The target is the transcription-repair coupling factor from Gammaproteobacteria, possibly a single domain of it.

Target sequence: MEMLEQAVEALKEGKEPSLDDLLREQTEVELRIPALLPEDYIPDINTRLSLYKRIASVGNDGQLTELKVELIDRFGPLPDATKNLLEVSKIKLSAANIKVDKVEAHEKGGFIEFYPDADINPMYLVKLLQTEPQKYAMDGPTKIKFMQSLVDRRDRINFVHNLIERFAQNRAA

Starting nanobody, numbered sequentially along the chain: QVQLQESGGGLVQAGGSLRLSCAASGSISDIFILTWYRQAPGKQREWVATMYSGYVNNYASSVEGRFTLSRDNAKNTVYLQMNSLKPEDTAVYYCNLKDSNGNYWGQGTQVTVSS

Backbone model:
Amino acid sequence: MEMLEQAVEALKEGKEPSLDDLLREQTEVELRIPALLPEDYIPDINTRLSLYKRIASVGNDGQLTELKVELIDRFGPLPDATKNLLEVSKIKLSAANIKVDKVEAHEKGGFIEFYPDADINPMYLVKLLQTEPQKYAMDGPTKIKFMQSLVDRRDRINFVHNLIERFAQNRAA
Amino acid sequence: QVQLQESGGGLVQAGGSLRLSCAASGSISDIFILTWYRQAPGKQREWVATMYSGYVNNYASSVEGRFTLSRDNAKNTVYLQMNSLKPEDTAVYYCNLKDSNGNYWGQGTQVTVSS
């Protein structure tokens, strides 16, 4: 989902998008998995575009849960790609909350890159690097790489979400 | 409250060496992240190297193999040894310290490398 689409949706609702909100909603999550609303699930392209914009515009887990219920009620059981889309959106919310700029993951690992002003807890970060040096490494001042097999797409989603939540739970005071 | 003081900058010919110091004057945690940045006139501030307490040091690709971080625990000082200096290393060098208590910046030290 594009930040521009979020700004367009705000304008359609008669709202003016905040520059700070637009910048914070630029968190990019790339898990290299199918994450979409399939045409055979929702045939009408205008409906899919509207739903993509609504999913990209959620501000919390409650709104995302309401969207999930609506999708099931209107179109039936979620396809796998749509489950993934909702999981990616949930990861975006958690990542934005701790000032993550970008998350990328693939079959052999990935990285989390924080904004420069993120309050990364040195105690937690150093603990990961010291205790699991074959699994975590730094690439620059704000990018932590993780190295492990993430071939299974469910494991990849869960690993990324869990790691972000651990950083959130250990945020600097 | 921690205050950081950079020192060791100066004028040096290409191929030469300098050692920068970042000294902390105050109580810092045993666990910290200390980063050197540099900024040339008219350019964006750029990452140079980071020391993580109890972990391997990390370097920008442009300085790897030439710059080395080291620490003197007794003096609360981190050093950046800069060897094989090039004119493109010319910049004001800043140190940044993050620990459990805060995020601190020094005033910077000028490094000028003449060809």
């Amino acid at each position: 989902m594009e930040m521009l689409e979020q700004a367009v949706e705000a304008l359609k609702e008669g709202k003016e998008p905040s520059l700070d909100d637009l910048l914070r909603e630029q968190t990019e999550v790339e898990l290299r998995i199918p994450a979409l609303l399939p045409e055979d699930y929702i045939p009408d392209i205008n409906t899919r575009l509207s739903l993509y914009k609504r999913i990209a515009s959620v501000g919390n887990d409650g709104q995302l849960t309401e969207l999930k219920v609506e999708l099931i009620d209107r179109f039936g059981p979620l396809p796998d790609a749509t489950k993934n889309l909702l999981e990616v959106s949930k990861i975006k919310l958690s990542a934005a909350n701790i000032k993550v700029d970008k998350v990328e993951a693939h079959e052999k690992g990935g990285f989390i890159e924080f904004y420069p002003d993120a309050d990364i807890n040195p105690m937690y970060l150093v603990k990961l690097l010291q205790t699991e040096p074959q699994k975590y490494a730094m690439d620059g001042p704000t990018k932590i790489k993780f190295m492990q097999s993430l071939v299974d797409r469910r494991d990849r989603i869960n690993f990324v979400h869990n790691l972000i939540e651990r950083f959130a739970q250990n945020r600097a005071a | 409250q921690v205050q950081l003081q950079e020192s060791g900058g100066g004028l040096v010919q290409a191929g030469g060496s300098l050692r920068l110091s970042c000294a902390a004057s105050g109580s810092i945690s045993d666990i910290f992240i200390l980063t050197w940045y540099r900024q040339a006139p008219g350019k964006q501030r750029e990452w140079v190297a980071t020391m993580y307490s109890g972990y391997v040091n990390n370097y920008a690709s442009s300085v790897e193999g030439r710059f080395t971080l080291s620490r003197d625990n007794a003096k609360n000082t981190v050093y950046l040894q800069m060897n094989s200096l090039k004119p493109e290393d010319t910049a004001v060098y800043y140190c940044n310290l993050k620990d459990s208590n805060g995020n601190y910046w020094g005033q910077g030290t000028q490094v000028t490398v003449s060809s």

Nothing was tested at the bench: all structures and effects on binding are a model's predictions.

The first candidate was F32Y/N58Q. In the binder's CDR1, F32 only grazed target V126, while N58 in CDR2 hydrogen-bonded to the backbone of target M138. The predicted outcome was a gain of affinity, and this became the running best. Q58 lay against M138 and bonded to the backbones of both M138 and G140, whereas Y32 just brushed target P122. Binder T35 also met target P141, and binder Y55 gained packing and a backbone hydrogen bond at M138. The longer amide probably reached more of that target strand, although the two changes were never separated.

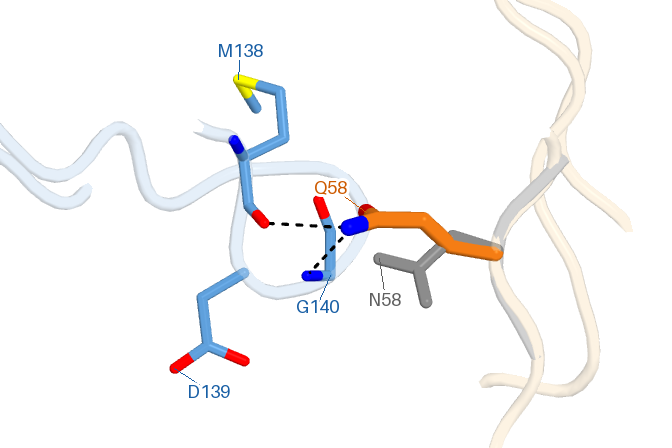
N58Q beside target M138, D139 and G140, with the old binder laid onto the new pose; in close-ups the old side chain is gray, the new one orange and the target blue. Only one of the repeated predictions is pictured each time, with dashes for its possible hydrogen bonds; the description keeps to bonds found in a majority of the models.

Next came S53H, at a CDR2 serine that lightly touched target V126 and Q130. The modelled association seemed to hold, and the running best stayed as it was. Histidine merely skimmed V126, so its ring apparently found little to do.

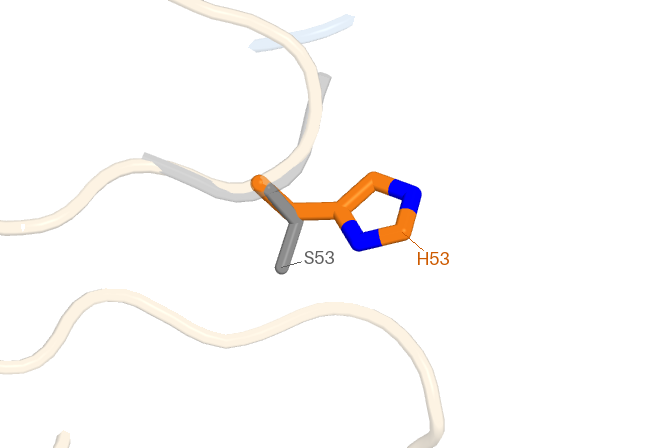
S53H, with no target residue close enough to be drawn.

T50V changed a CDR2 threonine in marginal contact with target P141. In simulations of the complex, this variant was predicted to bind far more favorably than the running best, and it took over. V50 nestled against both G140 and P141 of a target loop. Valine is nearly threonine's shape, with a methyl in place of the hydroxyl, so the likely benefit was a nonpolar surface of the right size against the proline ring.

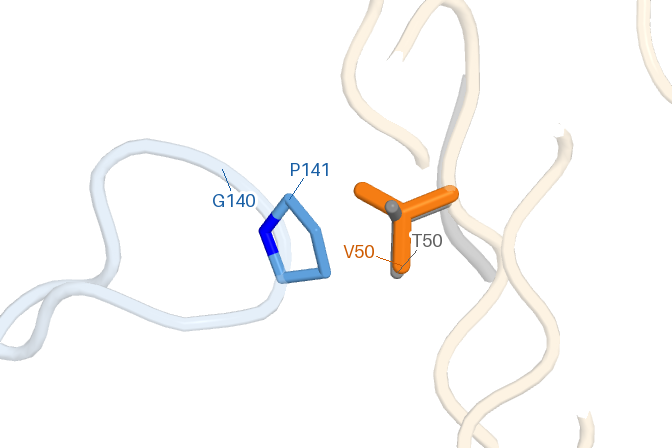
T50V beside target G140 and P141.

Y55R/D99P altered two loops. Y55 in CDR2 had rested on target L129 and M138 and bonded to the M138 backbone, while D99 in CDR3 grazed target P122 and A172. Predicted affinity stood far below that of the running best, and the pair was dropped. R55 had no steady contact, and P99 only brushed P122. The binder also lost the packing of I31 on target V126, and the backbone hydrogen bonds from G54 to target Q130 and from S100 to target A173. A flexible, charged arginine probably substituted poorly for a ring on a hydrophobic patch, but proline may also have distorted CDR3.

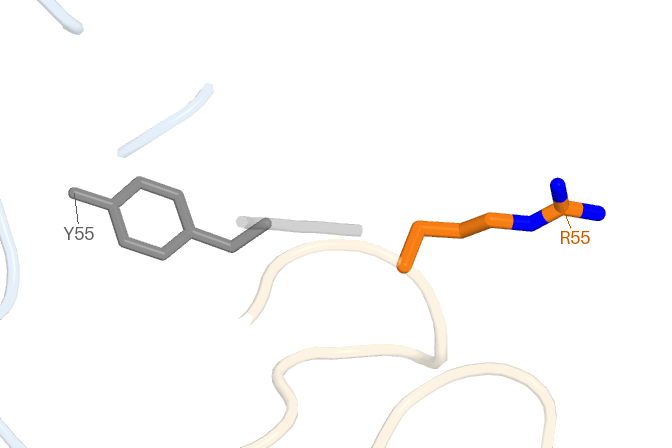
Y55R, with the old binder laid onto the new pose and no target residue close enough to be drawn.

I31A shortened a CDR1 side chain that lay across P122, M123 and V126 of a target helix. The prediction was essentially no change in affinity, and I31 was retained. Alanine still reached P122 and M123, which suggests that the lost V126 contact was worth little.

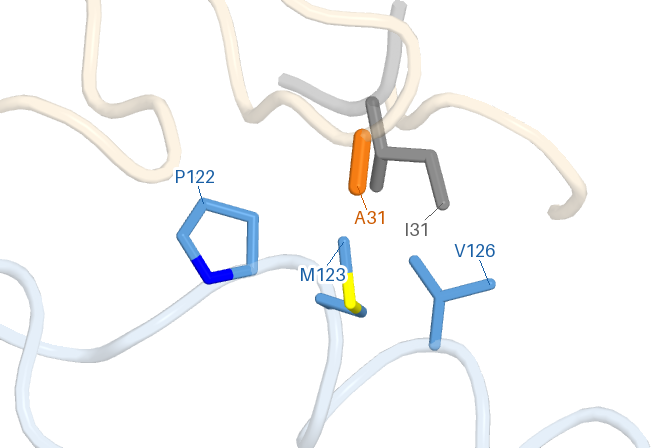
I31A beside target P122, M123 and V126.

G54D put a side chain on the CDR2 glycine whose backbone bonded to target Q130. The computed association seemed to deteriorate, so glycine stayed. D54 made no lasting contact, and neighboring Y55 lost both its packing and its hydrogen bond at target M138. Glycine allows backbone angles that most residues disfavor, and the loop may have needed that freedom, though the added charge could also have mattered.

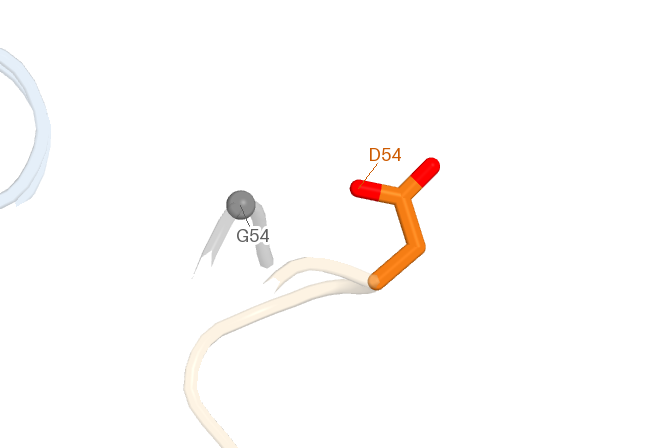
G54D, with the old binder laid onto the new pose and no target residue close enough to be drawn.

S53H was then tried with V50 in place, where the serine only skimmed target V126. The variant was computed to bind about as favorably as the running best and was not adopted. The H53 backbone bonded to target Q130, but binder I31 came away from target P122 and V126, and binder S100 lost its bond to target A173. These shifts may have roughly cancelled.

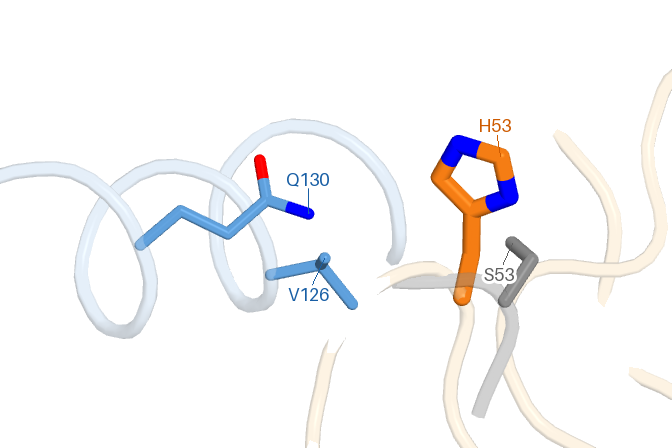
S53H beside target V126 and Q130.

In Q58Y/S100K, the outgoing glutamine had contacted target M138 and bonded to the backbones of M138 and G140, and the CDR3 serine had a backbone-to-backbone bond with target A173. Expected affinity fell far below that of the running best, and neither change was kept. K100 preserved the A173 bond, while Y58 touched M138 but made neither of glutamine's hydrogen bonds. Binder G54 also let go of Q130, and binder Y55 of M138. This pattern points to the missing amide at position 58, although lysine's part was not isolated.

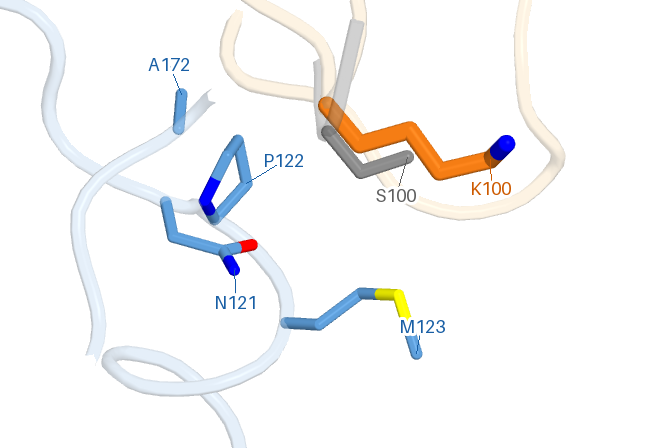
S100K beside target N121, P122, M123 and A172.

I33V/Y55Q changed a CDR1 isoleucine resting on target P122 and the tyrosine spanning target L129 and M138. A loss of affinity was predicted, and the running best stood. V33 still met P122, but Q55 kept only L129, and binder G54 lost its bond to target Q130. Giving up the tyrosine's hold on M138 seems the likelier cause, though the smaller valine may have contributed.

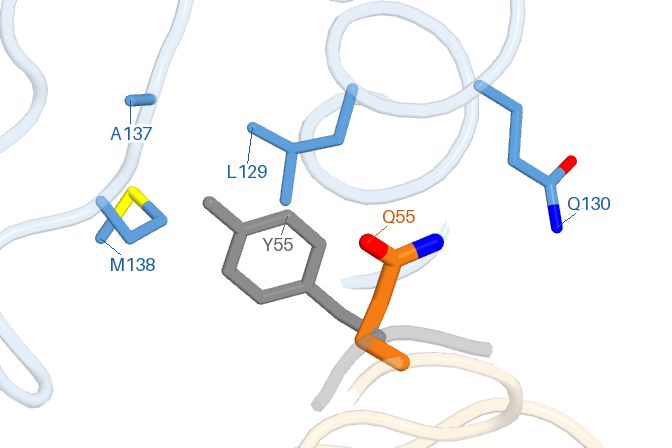
Y55Q beside target L129, Q130, A137 and M138.

V50G/Y55I removed the valine against target G140 and P141 and again replaced the tyrosine on L129 and M138. The predicted association deteriorated sharply, and the candidate was set aside. The model could not place this binder reliably, so no new contacts could be read. Glycine offers no side chain and isoleucine no hydroxyl, so two anchors were plausibly weakened at once.

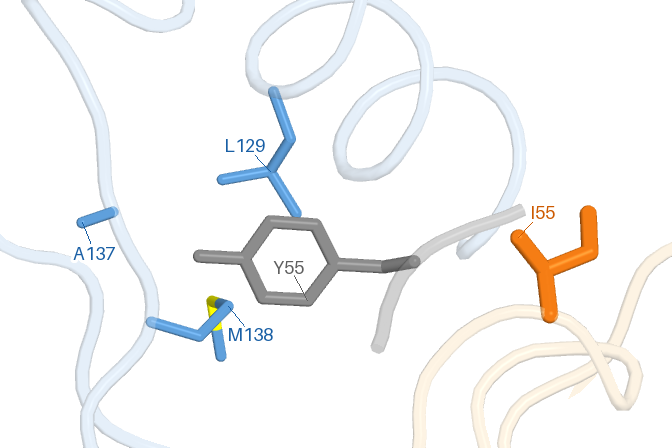
Y55I beside target L129, A137 and M138, with the variant laid onto the earlier design's pose.

K98L replaced a CDR3 lysine that bonded to the backbone of target P116 and leaned on I120. The variant was expected from simulations to bind about as favorably as the running best, and lysine remained. Leucine lay against target D119, I120 and P122, so broader packing apparently made up for the hydrogen bond.

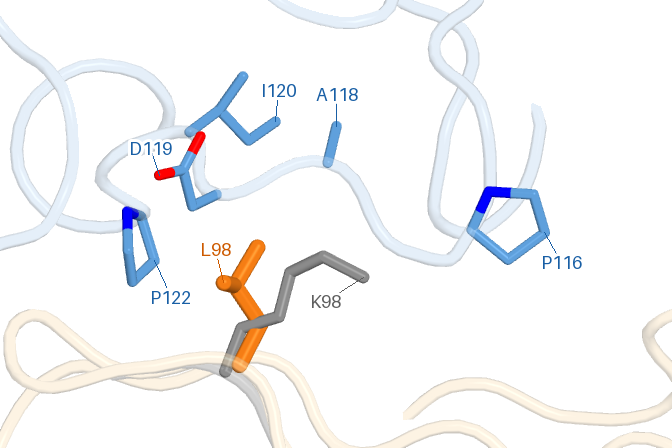
K98L beside target P116, A118, D119, I120 and P122.

D99E lengthened the aspartate at the fringe of target P122 and A172. Computed affinity stood level with that of the running best, which was left unchanged. Glutamate grazed the same residues, and presumably the extra reach brought its charge no useful partner.

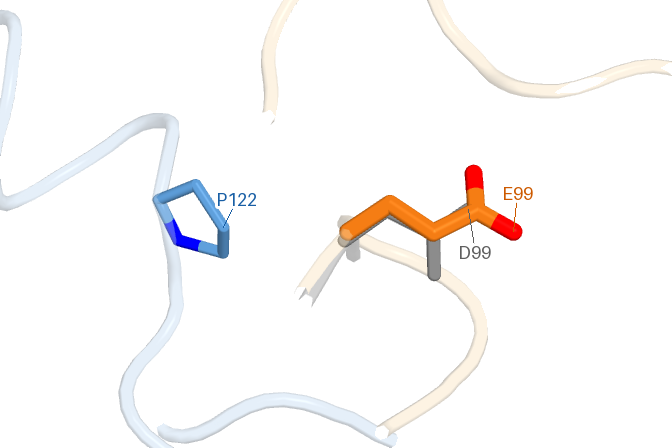
D99E beside target P122.

S100T added a methyl to the serine whose backbone paired with that of target A173. No real change in affinity was predicted, and serine was kept. Threonine contacted target M123 in place of the A173 bond, seemingly an even exchange.

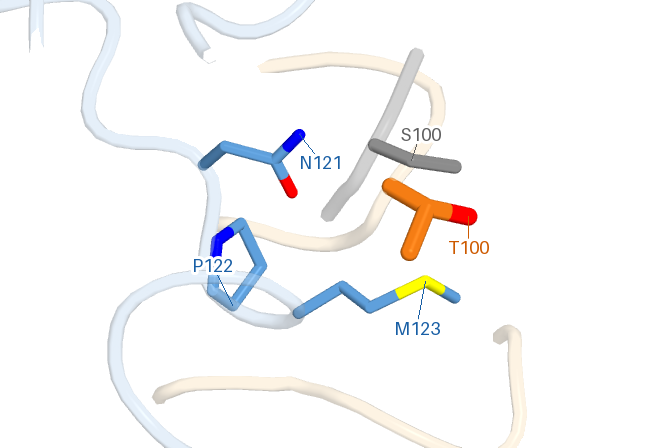
S100T beside target N121, P122 and M123.

S100V put a wholly nonpolar side chain on that same A173-bonded position. The modelled association seemed to hold, and again the running best stayed. Valine also traded the bond for contact with target M123, suggesting that a hydroxyl mattered little here.

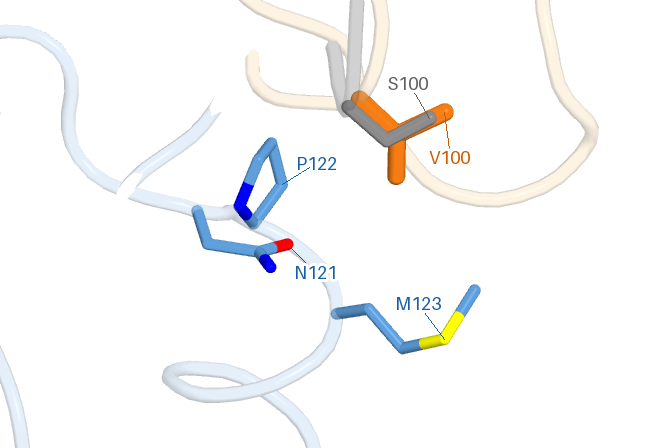
S100V beside target N121, P122 and M123.

D99L returned to the aspartate that brushed target P122 and A172. In simulations, this variant was predicted to bind more favorably than the running best, and it took its place. Leucine itself only lightly touched target I120, P122 and A172, but binder K98 gained a hydrogen bond to the backbone of target A118. Such slight packing hardly explains the result. Since glutamate had made no difference, removing a charge from nonpolar surroundings, or subtly repositioning CDR3, may have helped.

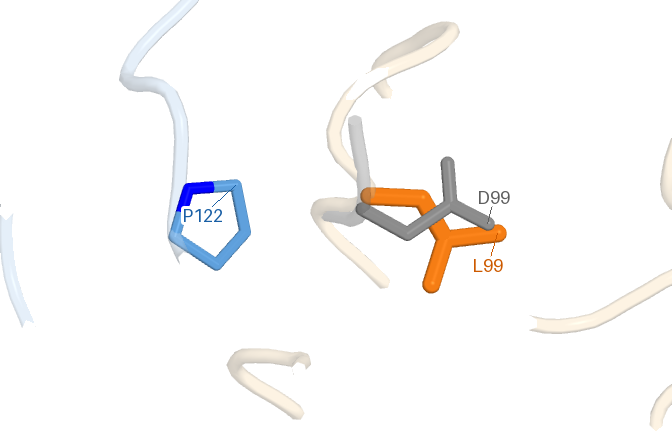
D99L beside target P122.

V50L enlarged the valine seated against target G140 and P141. Predicted affinity stood below that of the running best, so valine was retained. Leucine touched the same two residues, but the rest of CDR2 shifted. Binder Y52 gave up its bond to the G140 backbone, instead meeting target L125 and bonding to the backbones of P122 and V126. Binder G54 and Y55 lost their bonds to target Q130 and M138. The extra bulk probably displaced the loop, and the new contacts did not compensate.

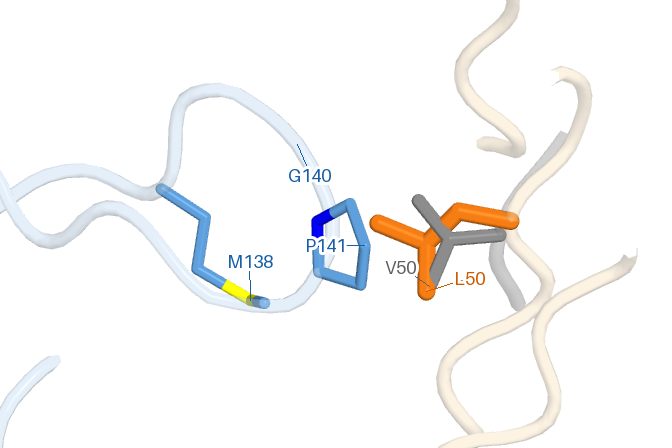
V50L beside target M138, G140 and P141.

The best design overall carried F32Y/T50V/N58Q/D99L. It was predicted to bind far better than the starting nanobody, with a confidently modelled interface.

Final sequence: QVQLQESGGGLVQAGGSLRLSCAASGSISDIYILTWYRQAPGKQREWVAVMYSGYVNQYASSVEGRFTLSRDNAKNTVYLQMNSLKPEDTAVYYCNLKLSNGNYWGQGTQVTVSS

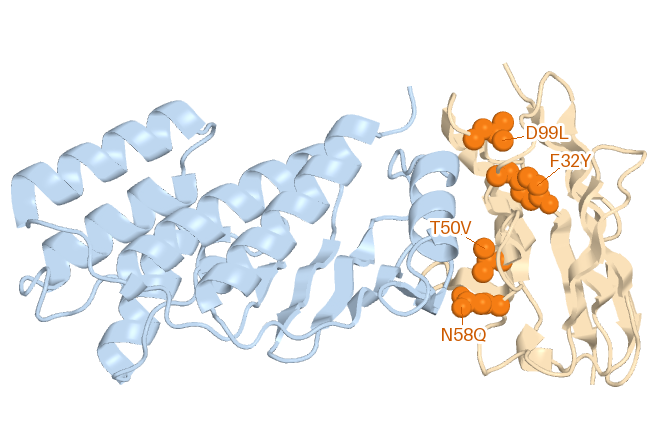
The whole final complex, with the target pale blue, the binder pale orange and the side chains that differ from the start shown as orange spheres.

The predictions favor a binder whose CDR2 fits closely along target M138 to P141. Binder position 50 wants a compact nonpolar side chain against G140 and P141, alongside framework W47; valine did better than both the polar threonine and the larger leucine. Glycine at 54 and tyrosine at 55 appear to secure target Q130, L129 and M138, while Y52 and Q58 bond to the target backbone. The case for Y55 and Q58 rests on paired changes, but every less favorable candidate with a readable pose had lost both the G54 bond to Q130 and the Y55 bond to M138.

The other loops look more forgiving. Binder I31 and I33 cover the helix around target P122, and alanine sufficed at 31. In CDR3, K98 and N103 bond to the backbone of target P116 to A118, though leucine served equally at 98. Position 99 favors leucine over an acid, and 100 accepts serine, threonine or valine. The predictions advise against extra bulk at 50, aspartate at 54, and combinations that give up the tyrosine at 55 or the glutamine at 58.